Scientist: The target is a DUF2383 domain-containing protein from Saccharopolyspora, possibly just one domain of it.

Target sequence: MRRRQASTPRRFLAIYLNDHLAGAMGGVGLAQRSAQSHRSEKLWALAEEIDEDRRTLLRIMRALDVQPARYKVLAARVAERLGQLKTNGRIVRRSPLSPLVELEALHLGVHGKASCWRTLLAMSDHIAELDPPLLRELLARAQAQVQVLEDLHHARARHLAKMR

Starting minibinder, 83 residues: GDDDDDDDDDDEEDRRIRRIGAAASLAVLLVFLVDTFRNLDLLREAGDNDLLRALAISSIINSLAYAYVAYKMYLYYLDDANN

Co-folded model of the target and the binder:
Amino acid sequence: MRRRQASTPRRFLAIYLNDHLAGAMGGVGLAQRSAQSHRSEKLWALAEEIDEDRRTLLRIMRALDVQPARYKVLAARVAERLGQLKTNGRIVRRSPLSPLVELEALHLGVHGKASCWRTLLAMSDHIAELDPPLLRELLARAQAQVQVLEDLHHARARHLAKMR
Amino acid sequence: GDDDDDDDDDDEEDRRIRRIGAAASLAVLLVFLVDTFRNLDLLREAGDNDLLRALAISSIINSLAYAYVAYKMYLYYLDDANN
């Protein structure tokens, strides 16, 4: 109906946020499975923070009138079910990702989340629905989460080297 | 109970679960591959707008990363299914 340039930026942002939402949903499950296999209280705490950040992302999306993409939500739920099937089902073999690769994947995902918060913060001067203090807090949390994963990855890699 | 030896049923159930896991992982992989192609179209649509290009590039990287994880899950379940 209208050929406004403003609708194009909003559509890009909606896709961008939905990609991060899908990642966050998968990241919660991965963090929980990693916490279980590593028997790590730090990873359980990390999983809880990632889930809280996912819920905060949903609130931000609602404030921007951005709806979750149904096919991505479905894919994330299937991925969560796959993780639960591995952990609680009849298959007792190792995770599809080795414990070390799991930490690497989480590290990449949290780094991407930090980039998401930076991007939203950079846009906040032009989008009133975005709350800069909240975004700075989320960014700081994501940076701390990266550090936890780096420490755990380093410790796991050294442990595996000793086993060889 | 009244049932016969459950070992054979458990082994077959595990094989079915592995096959279902492989199929579901492949489906998730395909979803994110399709999403990657949509994000490539988004990049083309961004034209010379630096912010829109950055958003599209980030979306491509993220969808590829998720596809990679799904691919590794697929290989995990497929390898167990071949055993």

What is the site like?

Colleague: It is mostly helical, running from target F12, I15 and Y16, past the polar D19 and H20, to V78, L82 and a loop around I91. The binder lays two helices along it. All structures and outcomes here are computed, with designs judged from predicted interfaces rather than measurements.

Scientist: Each variant is compared with the incumbent, the best design so far. What does L42→D in binder helix 1 do?

Colleague: It gives a predicted loss and is dropped. L42 rests against target F12 and I15, whereas the aspartate variant has no reliable docked arrangement. A short, charged side chain probably suits that oily patch poorly.

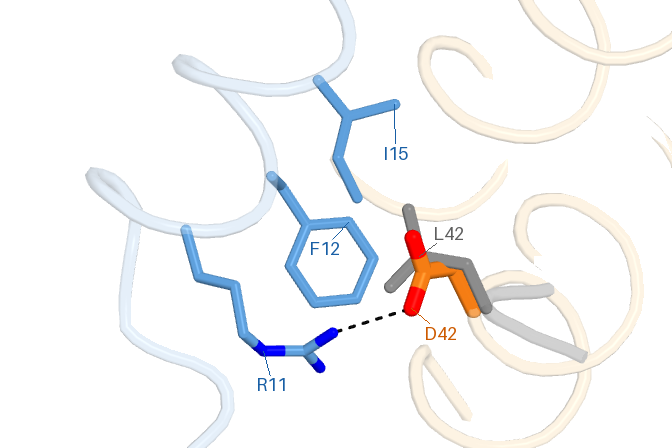
L42→D near target R11, F12 and I15, with the old side chain gray, the new one orange and target residues blue. These views use one predicted model apiece and draw its polar contacts as dashes; the text counts only contacts that most of the models share.

Scientist: And D80→Y, near the end of helix 2?

Colleague: The prediction is essentially unchanged, so the incumbent stands. D80 has no consistent target partner, and tyrosine only grazes target R90 and I91, while binder I17 loses target L85. The ring seems to bury too little to matter.

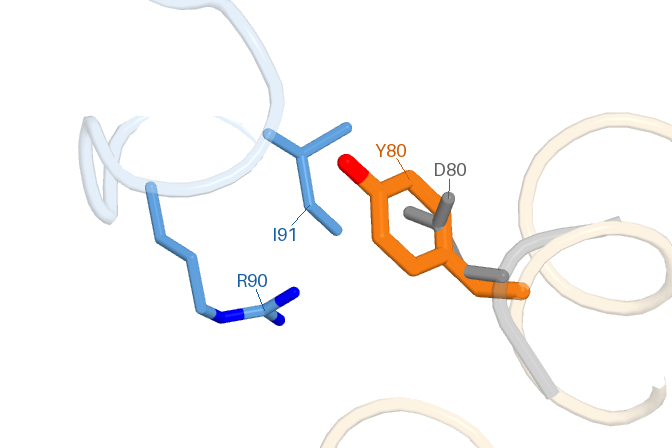
D80→Y near target R90 and I91, with the old binder overlaid on the new pose.

Scientist: What about M73→L, also in helix 2?

Colleague: That is a predicted gain, and it becomes the incumbent. Methionine touches target L82 and P96; leucine keeps L82 and trades P96 for A79. Elsewhere, binder Y76 picks up target I91, while binder I17 and V31 lose target L85 and A75. The less flexible leucine may fit this nonpolar surface better, though several contacts shift together.

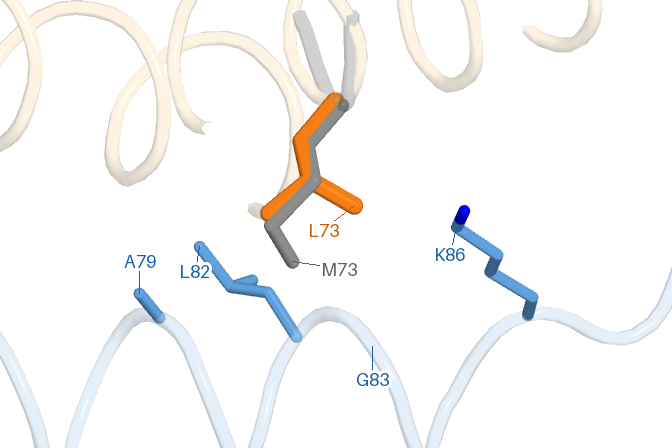
M73→L near target A79, L82, G83 and K86, with the old binder overlaid on the new pose.

Scientist: How does S63→T fare, midway along that helix?

Colleague: It brings a predicted gain and is carried forward. Serine has no regular partner, and threonine merely brushes target D19. However, binder Y66 gains a hydrogen bond to the D19 backbone and binder V31 regains target A75, although binder N62 stops leaning on D19. The extra methyl may help indirectly, by adjusting how the helix sits.

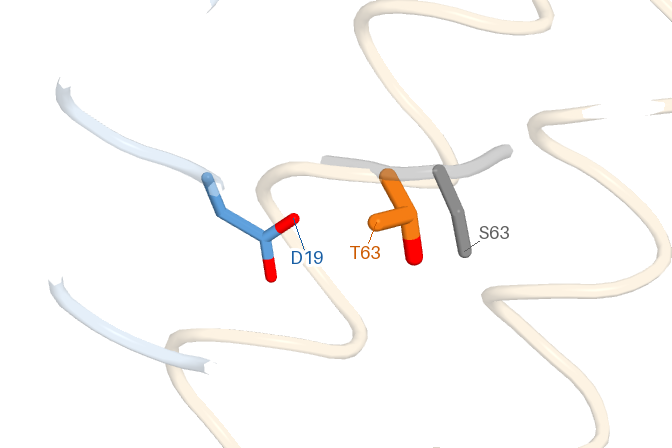
S63→T beside target D19.

Scientist: What happens with L55→E, earlier in helix 2?

Colleague: A predicted loss follows, so leucine stays. It lies against target F12 and Y16, and glutamate keeps only Y16. Binder N39 gains a hydrogen bond to target D19, while binder Y76 loses target I91. The likely cost is replacing hydrophobic cover on F12 with a charge that prefers water.

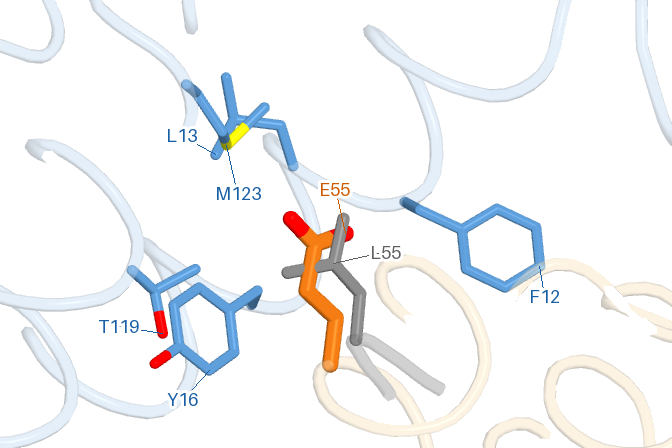
L55→E near target F12, L13, Y16, T119 and M123.

Scientist: Suppose the charge is reversed with E45→K in helix 1?

Colleague: The result is a predicted loss, and the incumbent remains. E45 forms a salt bridge with target R11 and touches F12. Lysine loses both and puts a positive charge near the arginine, which plausibly explains the outcome. Farther away, binder Y76 gains target V92 and binder V31 loses target A75.

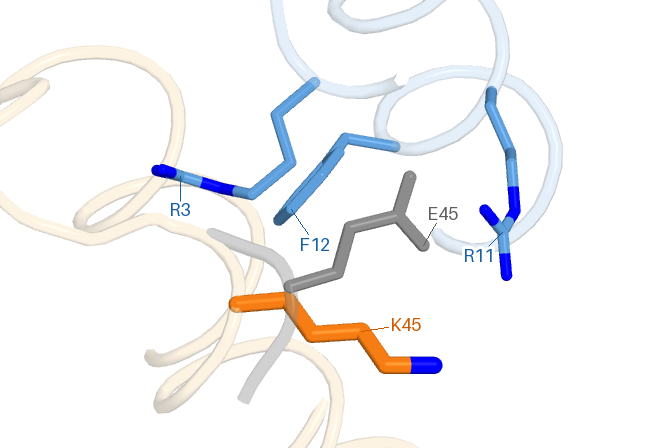
E45→K near target R3, R11 and F12.

Scientist: What about V34→A in helix 1 together with Y77→F in helix 2?

Colleague: The pair yields a predicted gain, and both are kept. Neither valine nor alanine at 34 holds a target contact. Y77 touches target L82 and hydrogen-bonds to its backbone; phenylalanine gives up that bond but contacts both L82 and L85. A nonpolar ring may suit those leucines, but neither mutation is tested alone, so the credit cannot be assigned.

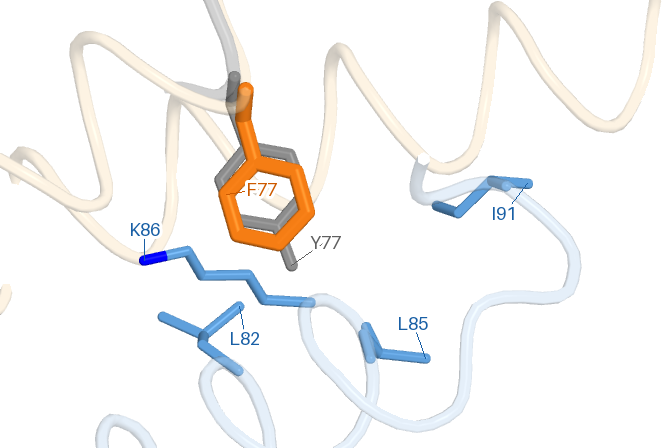
Y77→F near target L82, L85, K86 and I91.

Scientist: And E13→M, early in helix 1?

Colleague: It is predicted to be neutral and is not adopted. Glutamate only skims target R90, and methionine finds no lasting partner. That faint contact apparently contributes little.

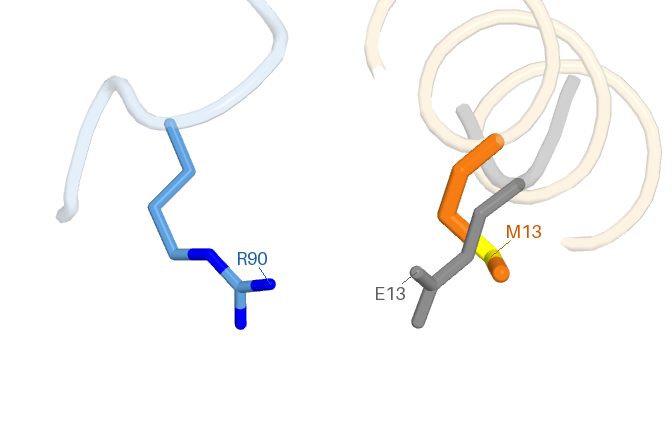
E13→M near target R90.

Scientist: How about trimming a side chain in that helix with R18→A?

Colleague: No real change is predicted, and arginine stays. R18 leans on target I91, a contact alanine lacks. This peripheral touch therefore looks dispensable.

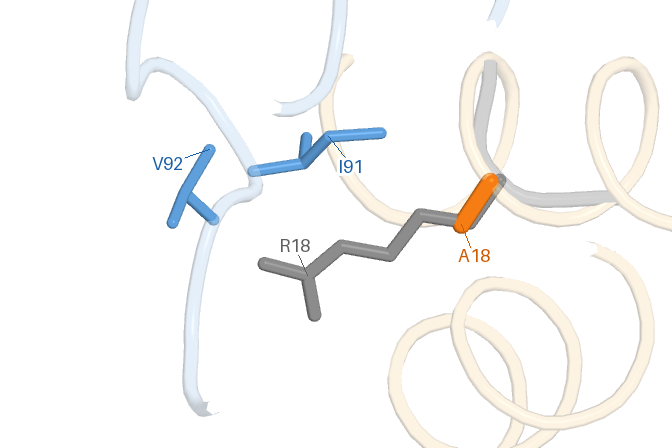
R18→A near target I91 and V92.

Scientist: Returning to binder position 42, what does L42→H do?

Colleague: It causes a large predicted loss and is discarded. Histidine still touches target F12 and I15, as leucine does, so the contacts alone don't explain it. Taken with the aspartate result, it suggests that this patch disfavors polar side chains, even ones that reach it.

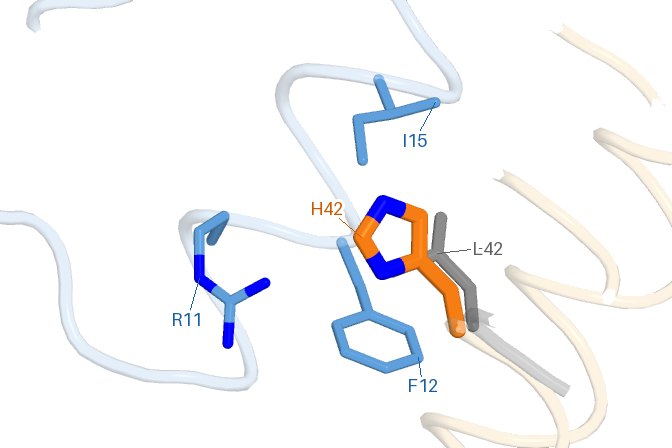
L42→H near target R11, F12 and I15.

Scientist: What comes of N62→M, in the middle of helix 2?

Colleague: A predicted gain makes this the new incumbent. Asparagine hydrogen-bonds to target H20, while methionine gives up that bond and lies across Y16, D19 and H20. Polar residues also offer rings and carbon atoms to pack against, and covering those probably outweighs a bond that water could also supply.

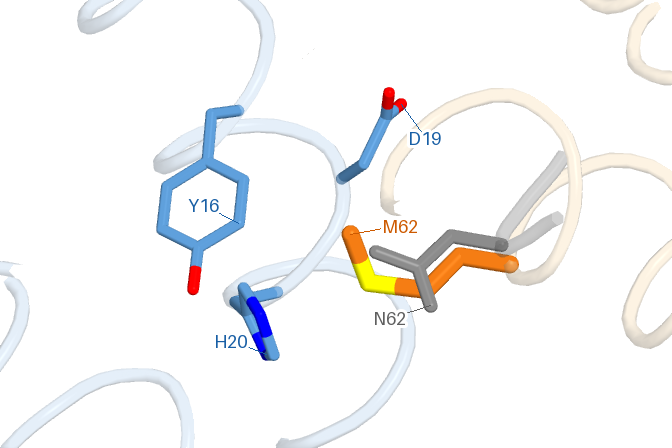
N62→M beside target Y16, D19 and H20.

Scientist: And A24→L in helix 1 combined with Y66→F in helix 2?

Colleague: Together they leave the prediction about level, so neither is kept. A24 touches target L82, and leucine adds V78. Phenylalanine preserves the tyrosine's packing against target D19, A22 and G23 but loses its hydrogen bonds to the backbone of D19 and G23. The effects might cancel, or both might be small.

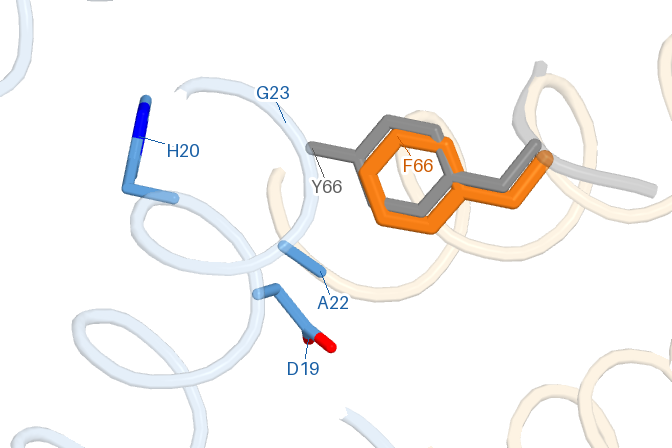
Y66→F near target D19, H20, A22 and G23.

Scientist: What does S58→A do in helix 2?

Colleague: It makes little predicted difference, and the incumbent holds. Both side chains sit against target Y16, which suggests the serine hydroxyl is not needed there.

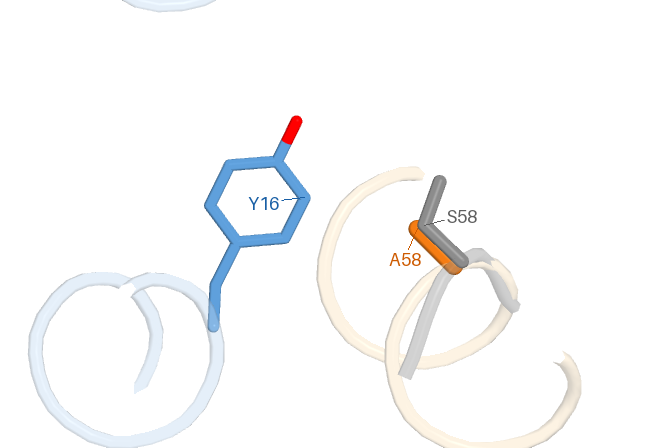
S58→A beside target Y16.

Scientist: And D50→P, at the start of helix 2?

Colleague: That too is neutral in the prediction, so aspartate remains. Neither residue engages the target. Proline is often tolerated in a helix's first turn, where its missing backbone hydrogen matters little, and that may apply here.

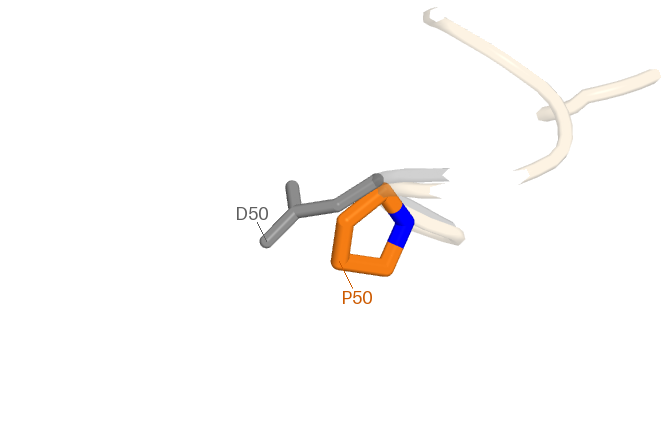
D50→P, with no target residue close enough to be drawn.

Scientist: What about Y76→R, late in helix 2?

Colleague: Neither gain nor loss is predicted, and tyrosine stays. It contacts target K86 and V92, whereas arginine keeps only V92. The ring's contact with K86 does not seem essential.

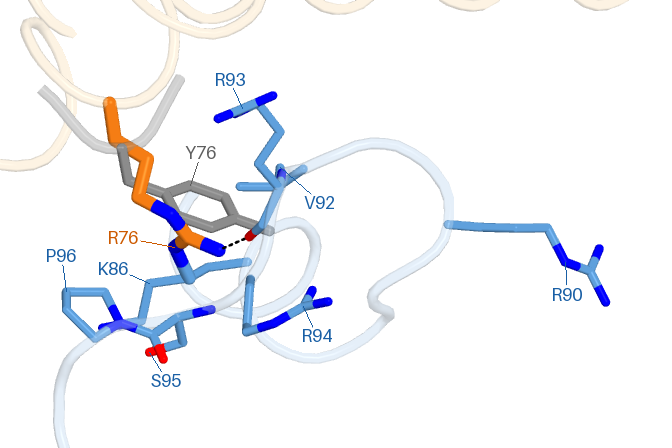
Y76→R near target K86, R90, V92 and P96.

Scientist: Which design is best overall?

Colleague: The one carrying V34→A, N62→M, S63→T, M73→L and Y77→F. It shows a large predicted gain over the start, with a confidently modelled interface, although whether it really binds is unknown.

Final sequence: GDDDDDDDDDDEEDRRIRRIGAAASLAVLLVFLADTFRNLDLLREAGDNDLLRALAISSIIMTLAYAYVAYKLYLYFLDDANN

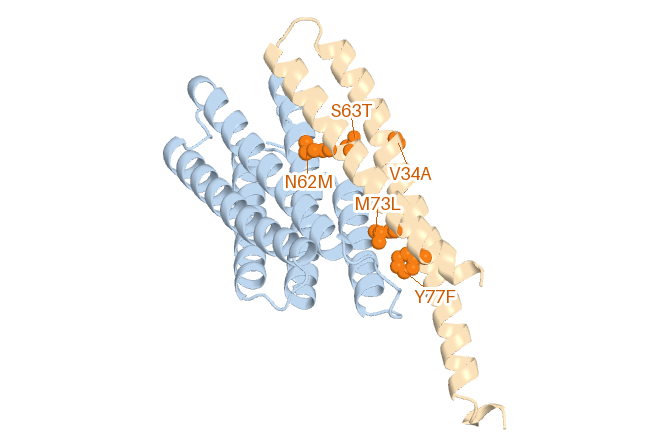
The final complex, with the target pale blue, the binder pale orange and side chains that differ from the start as orange spheres.

Scientist: So what does this target want from a binder?

Colleague: The predictions favor hydrophobic cover around target F12, I15 and Y16, especially from binder L42 and L55, with A46 and L52 alongside. They also favor an acidic residue at binder 45, facing target R11, and methionine at 62, spanning target Y16, D19 and H20.

Around target V78, L82 and L85, the best model uses nonpolar binder A24, V28 and F77, though F77 is supported only as part of a pair. Leucine at binder 73 and threonine at 63 are favored too, despite not being among the final model's main contacts. Binder D35 pairs with target K72, and binder S59 hydrogen-bonds to target D19, but neither is tested.

Binder positions 13, 18, 50, 58, 76 and 80 tolerate the substitutions tried without predicted benefit. What the predictions argue against is a polar or charged side chain at binder 42, an acid at 55, and a positive charge at 45 beside target R11.